Target, a thioredoxin-dependent peroxiredoxin: MGSSPQLGSTAPDFTLPGGALDGDTFERRDYTLSAARGRAVVLAFYPGDNTAVCTKQLCSYSSGMETFEGLDAQVWGISPQDVDSHESFARTHNLRMPLLADTGRELARTFGVAAPGIGVRRAVFLIDAEGVLRWKHVALLGATFQSLDTLAGHLSGIQTP

Starting design, a 76-residue helical minibinder: SEEEEELRIEVAELVRYARAQARKYAGMGNSPEAQEFLRFIFKQVRELAERGLPEEELRRLTELALEAKREVFANQ

Co-folded model of the target and the binder:
């Protein structure tokens, strides 16, 4: 079981398959963290597609997508379900952020967000434009999620002028 | 404060998680699954301590982790 990355360190790189709704098309591609340099990335780990708390969380972020864009940031949702499940989830709830498939839970272990007996924990990692981890929140059971306002506040604090 | 509230929630979640999982691993001793669970629990207690838990709460979580260990090694 890996340790959660430390604040101020470069976040572990990765490539995962995923997709995002663009208009009526679910655009599938690989997502590589190091390819996102130049903009902040919020990694939002969540336990599963179409569950109540996960749906409320991601709907909130998707409805606030303009706020993230105004802060020169993007949000990537990450869960163990495959890309087909992510497409269905995105279409059902009109989710516009990339949804990445960590089907083997390897990334969850690398980021220290896996837990024995319960799988993937709800977690958010704010990674700046240079790939440095600036803030994180890792829940254990995840009955609540980090609000859009909380994420926006932290992103404003790391925005490069 | 919001940070104090979040820490309190995390403590409560750890207690619930630890008690539920310890029962699942009761008597399993050195099995890989039970050992992974114990390493995880002690790691979580350590990480919460680094965030500035009150001493009383840290003592409570440490005792919870030791109780989980005793349960895992019950009848060993």
């Amino acid at each position: 079981m890996g340790s959660s990355p430390q604040l101020g360190s470069t976040a572990p790189d990765f490539t995962l398959p995923g997709g995002a709704l663009d208009g009526d098309t679910f655009e599938r591609r690989d997502y590589t963290l190091s390819a996102a340099r130049g903009r902040a990335v919020v990694l939002a780990f969540y336990p599963g597609d179409n569950t109540a708390v996960c749906t409320k969380q991601l709907c909130s972020y998707s409805s606030g997508m303009e706020t993230f864009e105004g802060l020169d940031a993007q949000v990537w949702g990450i869960s163990p379900q495959d890309v087909d499940s992510h497409e269905s989830f995105a279409r059902t709830h009109n989710l516009r952020m990339p949804l990445l498939a960590d089907t083997g839970r390897e990334l969850a272990r690398t980021f220290g967000v896996a837990a024995p007996g319960i799988g993937v924990r709800r977690a958010v990692f704010l990674i700046d434009a240079e790939g440095v981890l600036r803030w994180k929140h890792v829940a254990l059971l995840g009955a609540t999620f980090q609000s859009l306002d909380t994420l926006a506040g932290h992103l404003s604090g790391i925005q490069t002028p | 404060s919001e940070e104090e509230e979040e820490l309190r929630i995390e403590v409560a979640e750890l207690v619930r998680y630890a008690r539920a999982q310890a029962r699942k691993y009761a008597g399993m001793g050195n099995s890989p699954e039970a050992q992974e669970f114990l390493r995880f629990i002690f790691k979580q207690v350590r990480e919460l301590a680094e965030r500035g838990l009150p001493e009383e709460e840290l003592r409570r979580l440490t005792e919870l982790a030791l109780e989980a260990k005793r349960e895992v090694f019950a009848n060993q």

The site lies on target loops around Pro116, Arg121, Leu140 and Leu141; residues numbered above 100 always belong to the target. From binder helix 1, Glu13 hydrogen-bonds to the backbone of Leu140 through Gly142, Leu14 rests on Leu140, and Tyr17 spans Pro116, Ile118, Leu140 and Leu141. From helix 2, Glu36 meets Pro116, while Phe40 covers Ala115, Pro116, Arg121 and Leu140.

All structures and outcomes here are computed predictions, and real binding may differ. Each mutant is made from, and compared with, the best binder so far, the incumbent.

Problem 1. Tighter or looser binding after Glu10→Asp/Glu13→Leu/Phe40→Met?

Solution. Looser, by prediction, with no reliable bound arrangement. Glu10 only grazes His137, but leucine cannot reproduce Glu13's hydrogen bonds, and methionine lacks Phe40's flat ring. Either loss could matter.

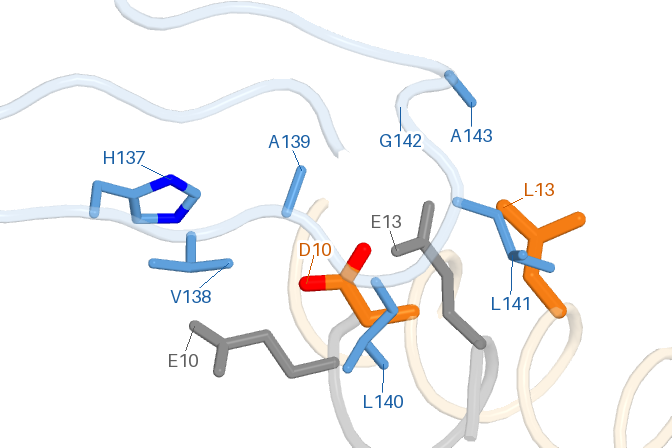
Glu13→Leu and Glu10→Asp by target His137 through Ala143, with old side chains gray, new ones orange and target residues blue. Each close-up shows one of several predicted models, with close polar atoms joined by dashes; only those that persist from model to model count as bonds in the text.

Problem 2. True or false: Glu10→Tyr/Tyr17→Arg would impair recognition of the target?

Solution. True, recognition is predicted to suffer. Tyr17 lies on nonpolar residues and hydrogen-bonds to the Pro116 backbone. Charged arginine plausibly suits that patch poorly, though the mutant's placement is uncertain and Tyr10 may contribute.

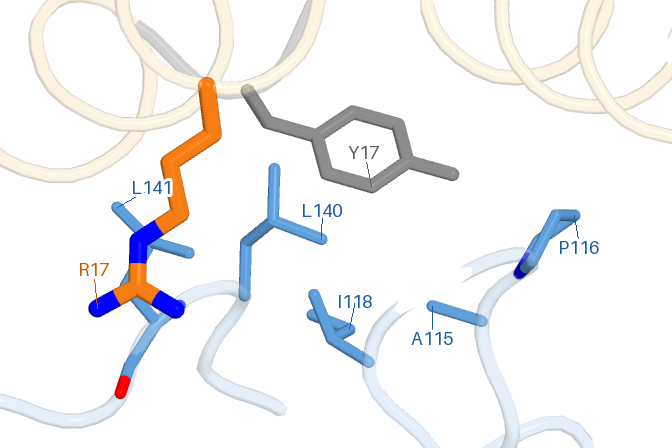
Tyr17→Arg, overlaid on the incumbent's pose, by target Pro116, Ile118, Leu140 and Leu141.

Problem 3. How does Glu6→Gln/Glu10→Gln/Phe37→Gln affect affinity?

Solution. Predicted affinity decreases, and docking becomes uncertain. The glutamates only brush His137, as helix 2's Phe37 does Pro116, so these contacts do not explain the decline.

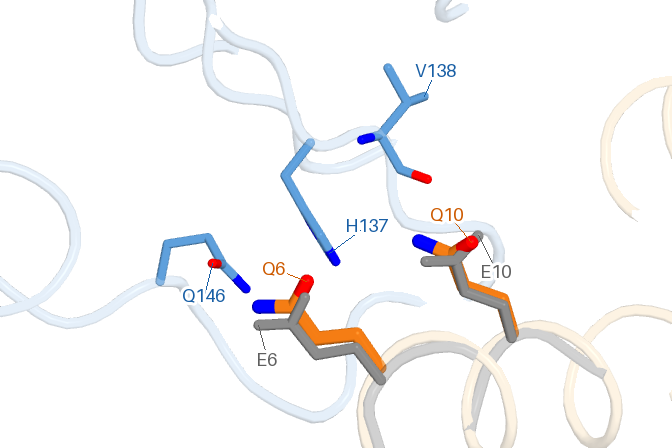
Glu6→Gln and Glu10→Gln, overlaid on the incumbent's pose, by target His137, Val138 and Gln146.

Problem 4. Any binding benefit from Leu14→Val/Tyr17→Phe?

Solution. None; the pair is a predicted liability, with no dependable pose. Valine has less reach toward Leu140, and phenylalanine lacks the hydroxyl for bonding to Pro116's backbone. Neither effect is isolated.

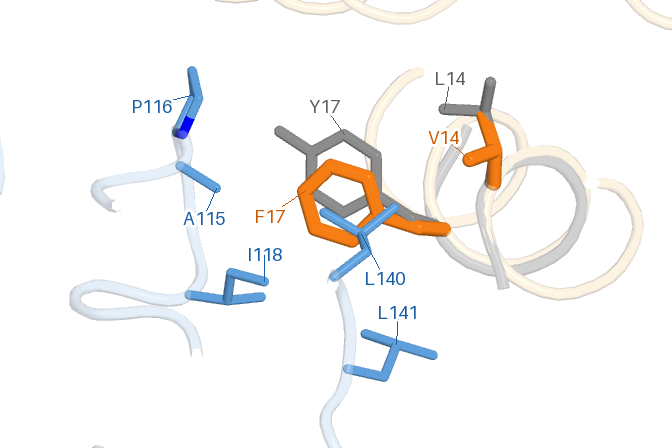
Tyr17→Phe and Leu14→Val, overlaid on the incumbent's pose, by target Pro116 and Leu140.

Problem 5. Does Glu10→Asp/Glu13→Ile/Leu14→Ala reduce the binder's hold on the target?

Solution. Yes, the modelled hold weakens, and the binder cannot be placed with confidence. Isoleucine's side chain cannot bond to the loop backbone as Glu13's does, and alanine offers Leu140 little surface, so both polar and nonpolar contacts probably suffer.

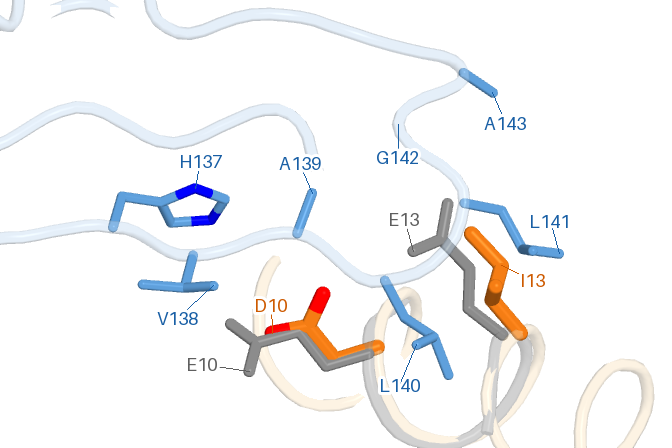
Glu13→Ile and Glu10→Asp, overlaid on the incumbent's pose, by target His137 through Ala143.

Problem 6. Is binding better after Gln44→Leu/Glu55→Pro, or not?

Solution. Far better, by prediction, and this mutant replaces the starting design as incumbent. On helix 2, Gln44 hardly reaches Arg121, whereas Leu44 nestles against Leu140 and Leu141. The binder shifts: Glu10 now meets Leu140 and bonds to its backbone, Tyr17 leaves Leu140, and Glu13 settles against Gly142 while giving up its bonds to Leu140 and Leu141. Burying leucine among leucines is the likely gain, although Pro55, on helix 3 without lasting target contact, may help indirectly.

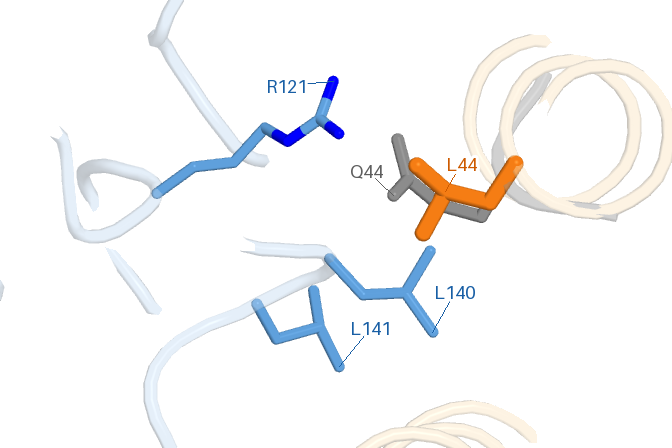
Gln44→Leu, with the old binder overlaid on the new pose, by target Arg121, Leu140 and Leu141.

Problem 7. Tighter or looser binding after Glu10→Met/Leu14→Val/Glu47→Asp?

Solution. Much looser, as computed, with no trustworthy pose. Methionine forfeits Glu10's bond to the Leu140 backbone, valine shortens a side chain resting on Leu140, and aspartate may be too short for the salt bridge from helix 2's Glu47 to Arg121.

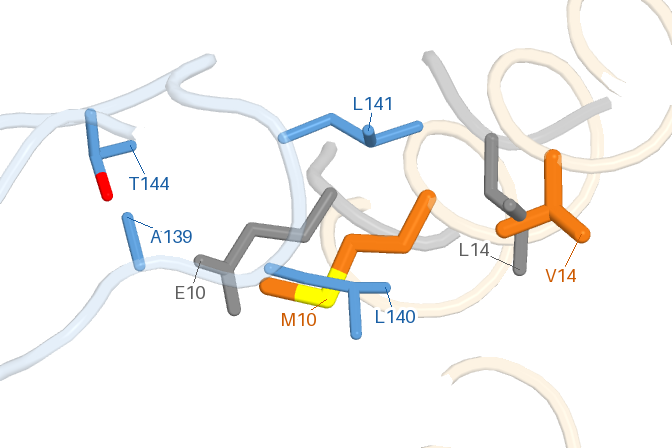
Glu10→Met and Leu14→Val by target Leu140, Leu141 and Thr144.

Problem 8. True or false: Glu10→Arg/Leu14→Arg/Glu47→Arg would impair recognition?

Solution. True; predicted recognition deteriorates sharply, and no clear complex emerges. Bulky positive charges replace both Glu10 and Leu14 at Leu140, as well as Arg121's acidic partner. Crowding and repulsion are plausible causes.

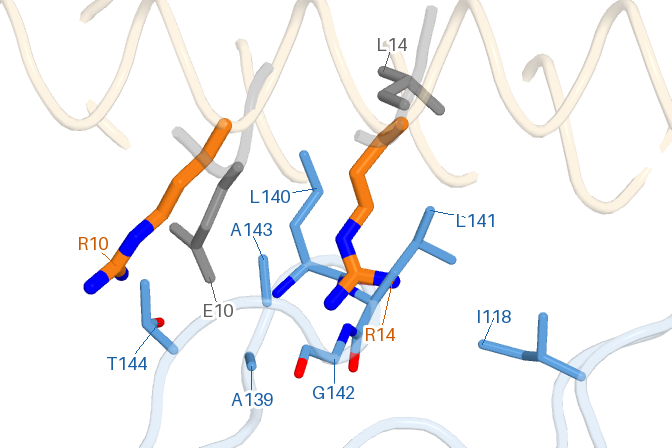
Glu10→Arg and Leu14→Arg, overlaid on the incumbent's pose, by target Ile118 and Ala139 through Thr144.

Problem 9. How does Glu47→Arg alone affect affinity?

Solution. Expected affinity decreases. The salt bridge gives way to a positive charge beside Arg121, and although binder Lys43 no longer sits near that arginine, the relief apparently falls short. The decline is milder than the previous mutant's, suggesting that Arg10, Arg14 or both add harm there.

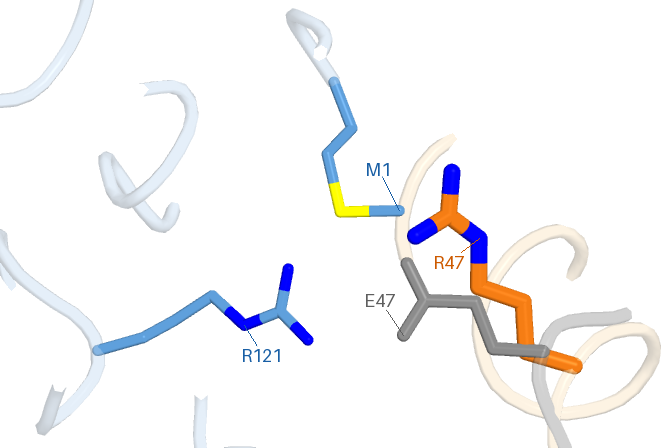
Glu47→Arg by target Met1 and Arg121.

Problem 10. Any binding benefit from Phe40→Tyr?

Solution. None; it is a large predicted liability. Tyr40 gains hydrogen bonds to Arg121 and the Leu140 backbone, but loses Phe40's contact with Leu141, and binder Tyr17 no longer rests on Pro116. The new bonds seemingly fail to repay the disturbed packing and the cost of taking a hydroxyl out of water.

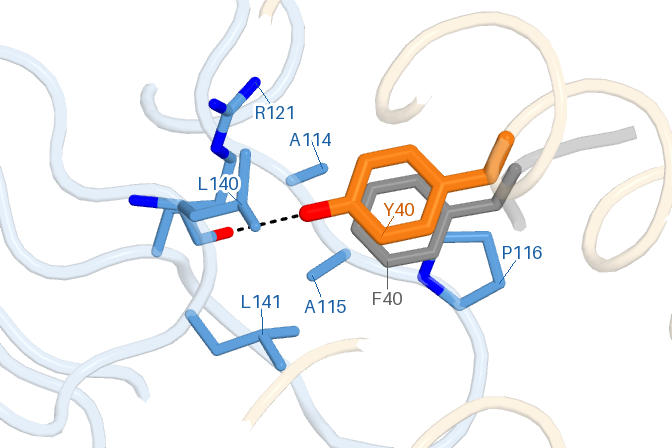
Phe40→Tyr by target Pro116, Arg121, Leu140 and Leu141.

Problem 11. Does Ile9→Val/Glu10→Asp/Glu36→Met reduce the binder's hold?

Solution. Yes, the computed hold is greatly reduced, leaving the pose unresolved. Ile9 merely skims Ala143 and Thr144, and Glu36 leans on Pro116. Aspartate may fall short of the Leu140 backbone that Glu10 bonds to, but any of the substitutions could contribute.

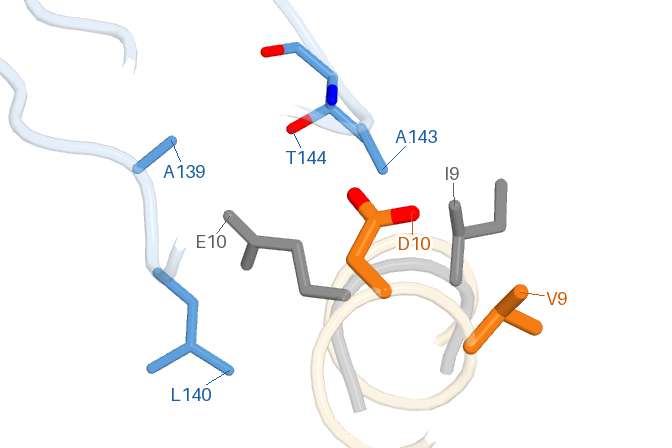
Glu10→Asp and Ile9→Val, overlaid on the incumbent's pose, by target Leu140, Ala143 and Thr144.

Problem 12. Is binding better after Ile9→Leu/Glu13→Val, or not?

Solution. No, it is predicted to be far worse. Position 9 stays marginal. Val13 still touches Leu141 but loses Glu13's packing and backbone hydrogen bonds at Gly142 and Ala143. That is the likelier cause, even though Glu10 picks up bonds to the backbone of Leu141 and Gly142.

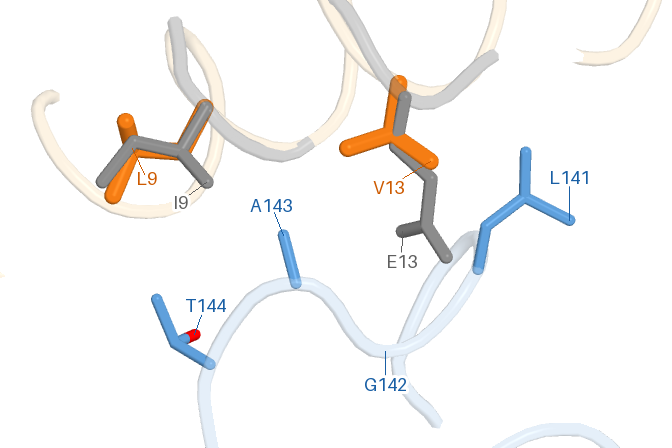
Glu13→Val and Ile9→Leu by target Leu141 through Thr144.

Problem 13. Tighter or looser binding after Gln21→Leu?

Solution. Tighter, as modelled, so this mutant becomes the incumbent. On helix 1, Gln21 only grazes Pro116 and Gly117, whereas Leu21 sits against Pro116. Proline's hydrocarbon ring presumably prefers a nonpolar neighbor to an amide.

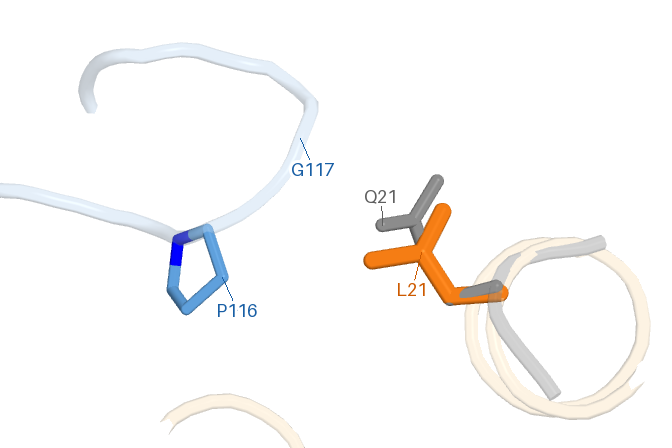
Gln21→Leu by target Pro116 and Gly117.

Problem 14. True or false: Leu14→Phe/Val45→Ile/Arg60→Lys would impair recognition?

Solution. False; predicted recognition improves, and all three substitutions join the incumbent. Leu14 touches Leu140 and Leu141, whereas Phe14 rests on Leu140 alone, and binder Leu21 now also reaches Gly117. The broad ring may cover Leu140 better. Positions 45 (helix 2) and 60 (helix 3) make no persistent target contact, though indirect help remains possible.

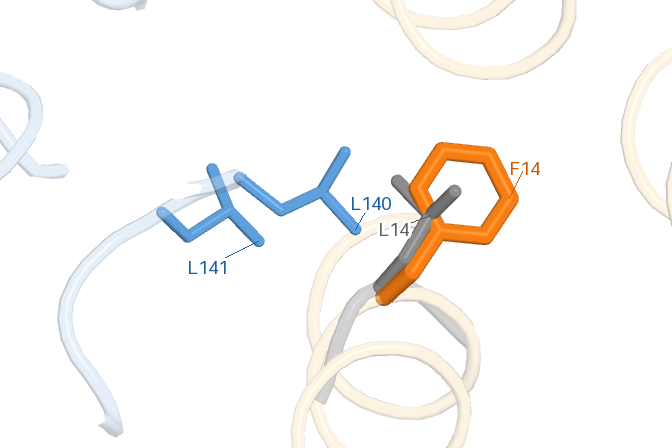
Leu14→Phe by target Leu140 and Leu141.

Problem 15. How does Ala18→Val affect affinity?

Solution. There is no discernible effect on predicted affinity, and the incumbent keeps Ala18. Neither side chain at this helix 1 position steadily engages the target. Binder Phe14 gains Leu141 while Leu21 loses Gly117, perhaps an even trade.

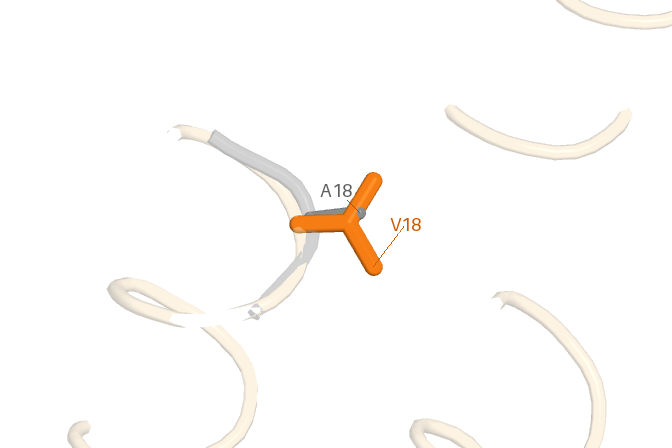
Ala18→Val, with no target residue near enough to draw.

Problem 16. Any binding benefit from Ile9→Leu/Glu36→Tyr?

Solution. None; binding is expected to weaken. Tyr36 retains Pro116, adds target Met1 and bonds to the Ala114 backbone. However, Leu9 loosens Ile9's contact with Thr144, Glu10 trades its Thr144 hydrogen bond for backbone bonds at Leu141 and Gly142, and Glu13 lets go of Gly142. The losses along helix 1 seem to outweigh the gains, though neither substitution is tested alone.

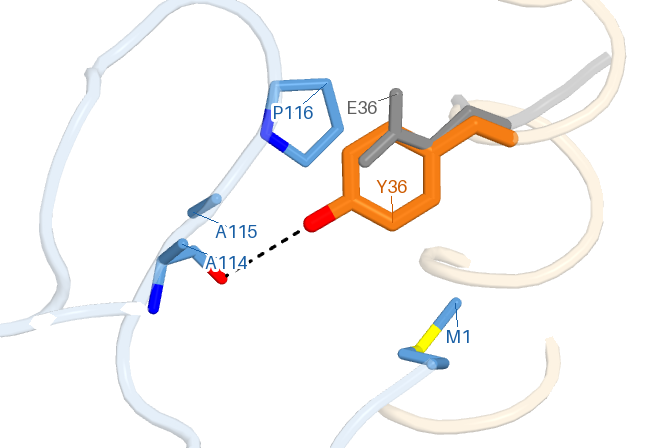
Glu36→Tyr by target Met1, Ala114, Ala115 and Pro116.

The best design overall is the mutant of Problem 14, carrying Leu14→Phe/Gln21→Leu/Gln44→Leu/Val45→Ile/Glu55→Pro/Arg60→Lys. It is predicted to bind far better than the start, with a confidently modelled interface.

Its sequence: SEEEEELRIEVAEFVRYARALARKYAGMGNSPEAQEFLRFIFKLIRELAERGLPPEELRKLTELALEAKREVFANQ

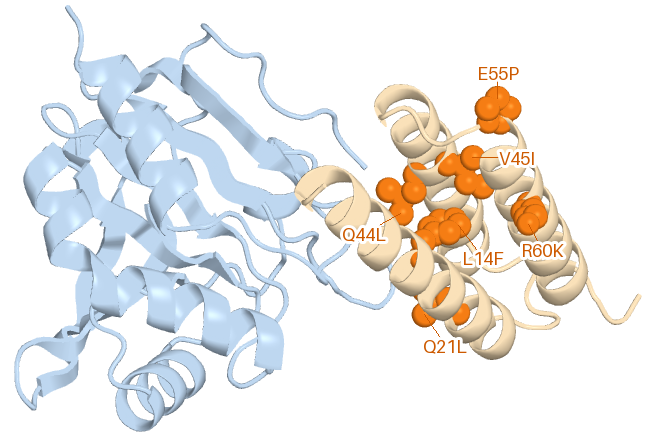
The final complex, with the target pale blue, the binder pale orange and side chains that differ from the start as orange spheres.

Against this target, the predictions favor nonpolar cover for the loops: binder Phe14, Leu44 and Leu48 on Leu140, Leu21 on Pro116, and the rings of Tyr17 and Phe40 reaching from Pro116 to Leu141. Around that patch they favor glutamates, with binder Glu10 bonding to Thr144 and the Leu140 backbone, Glu13 to the backbone of Gly142 and Ala143, and Glu47 pairing with Arg121.

They most directly disfavor tyrosine at binder position 40 and arginine at 47. Combined substitutions also argue, less certainly, against nonpolar residues at 13, small or charged ones at 14, and replacing Glu10 or Tyr17. An added hydrogen bond appears to be a poor bargain when it disturbs existing packing.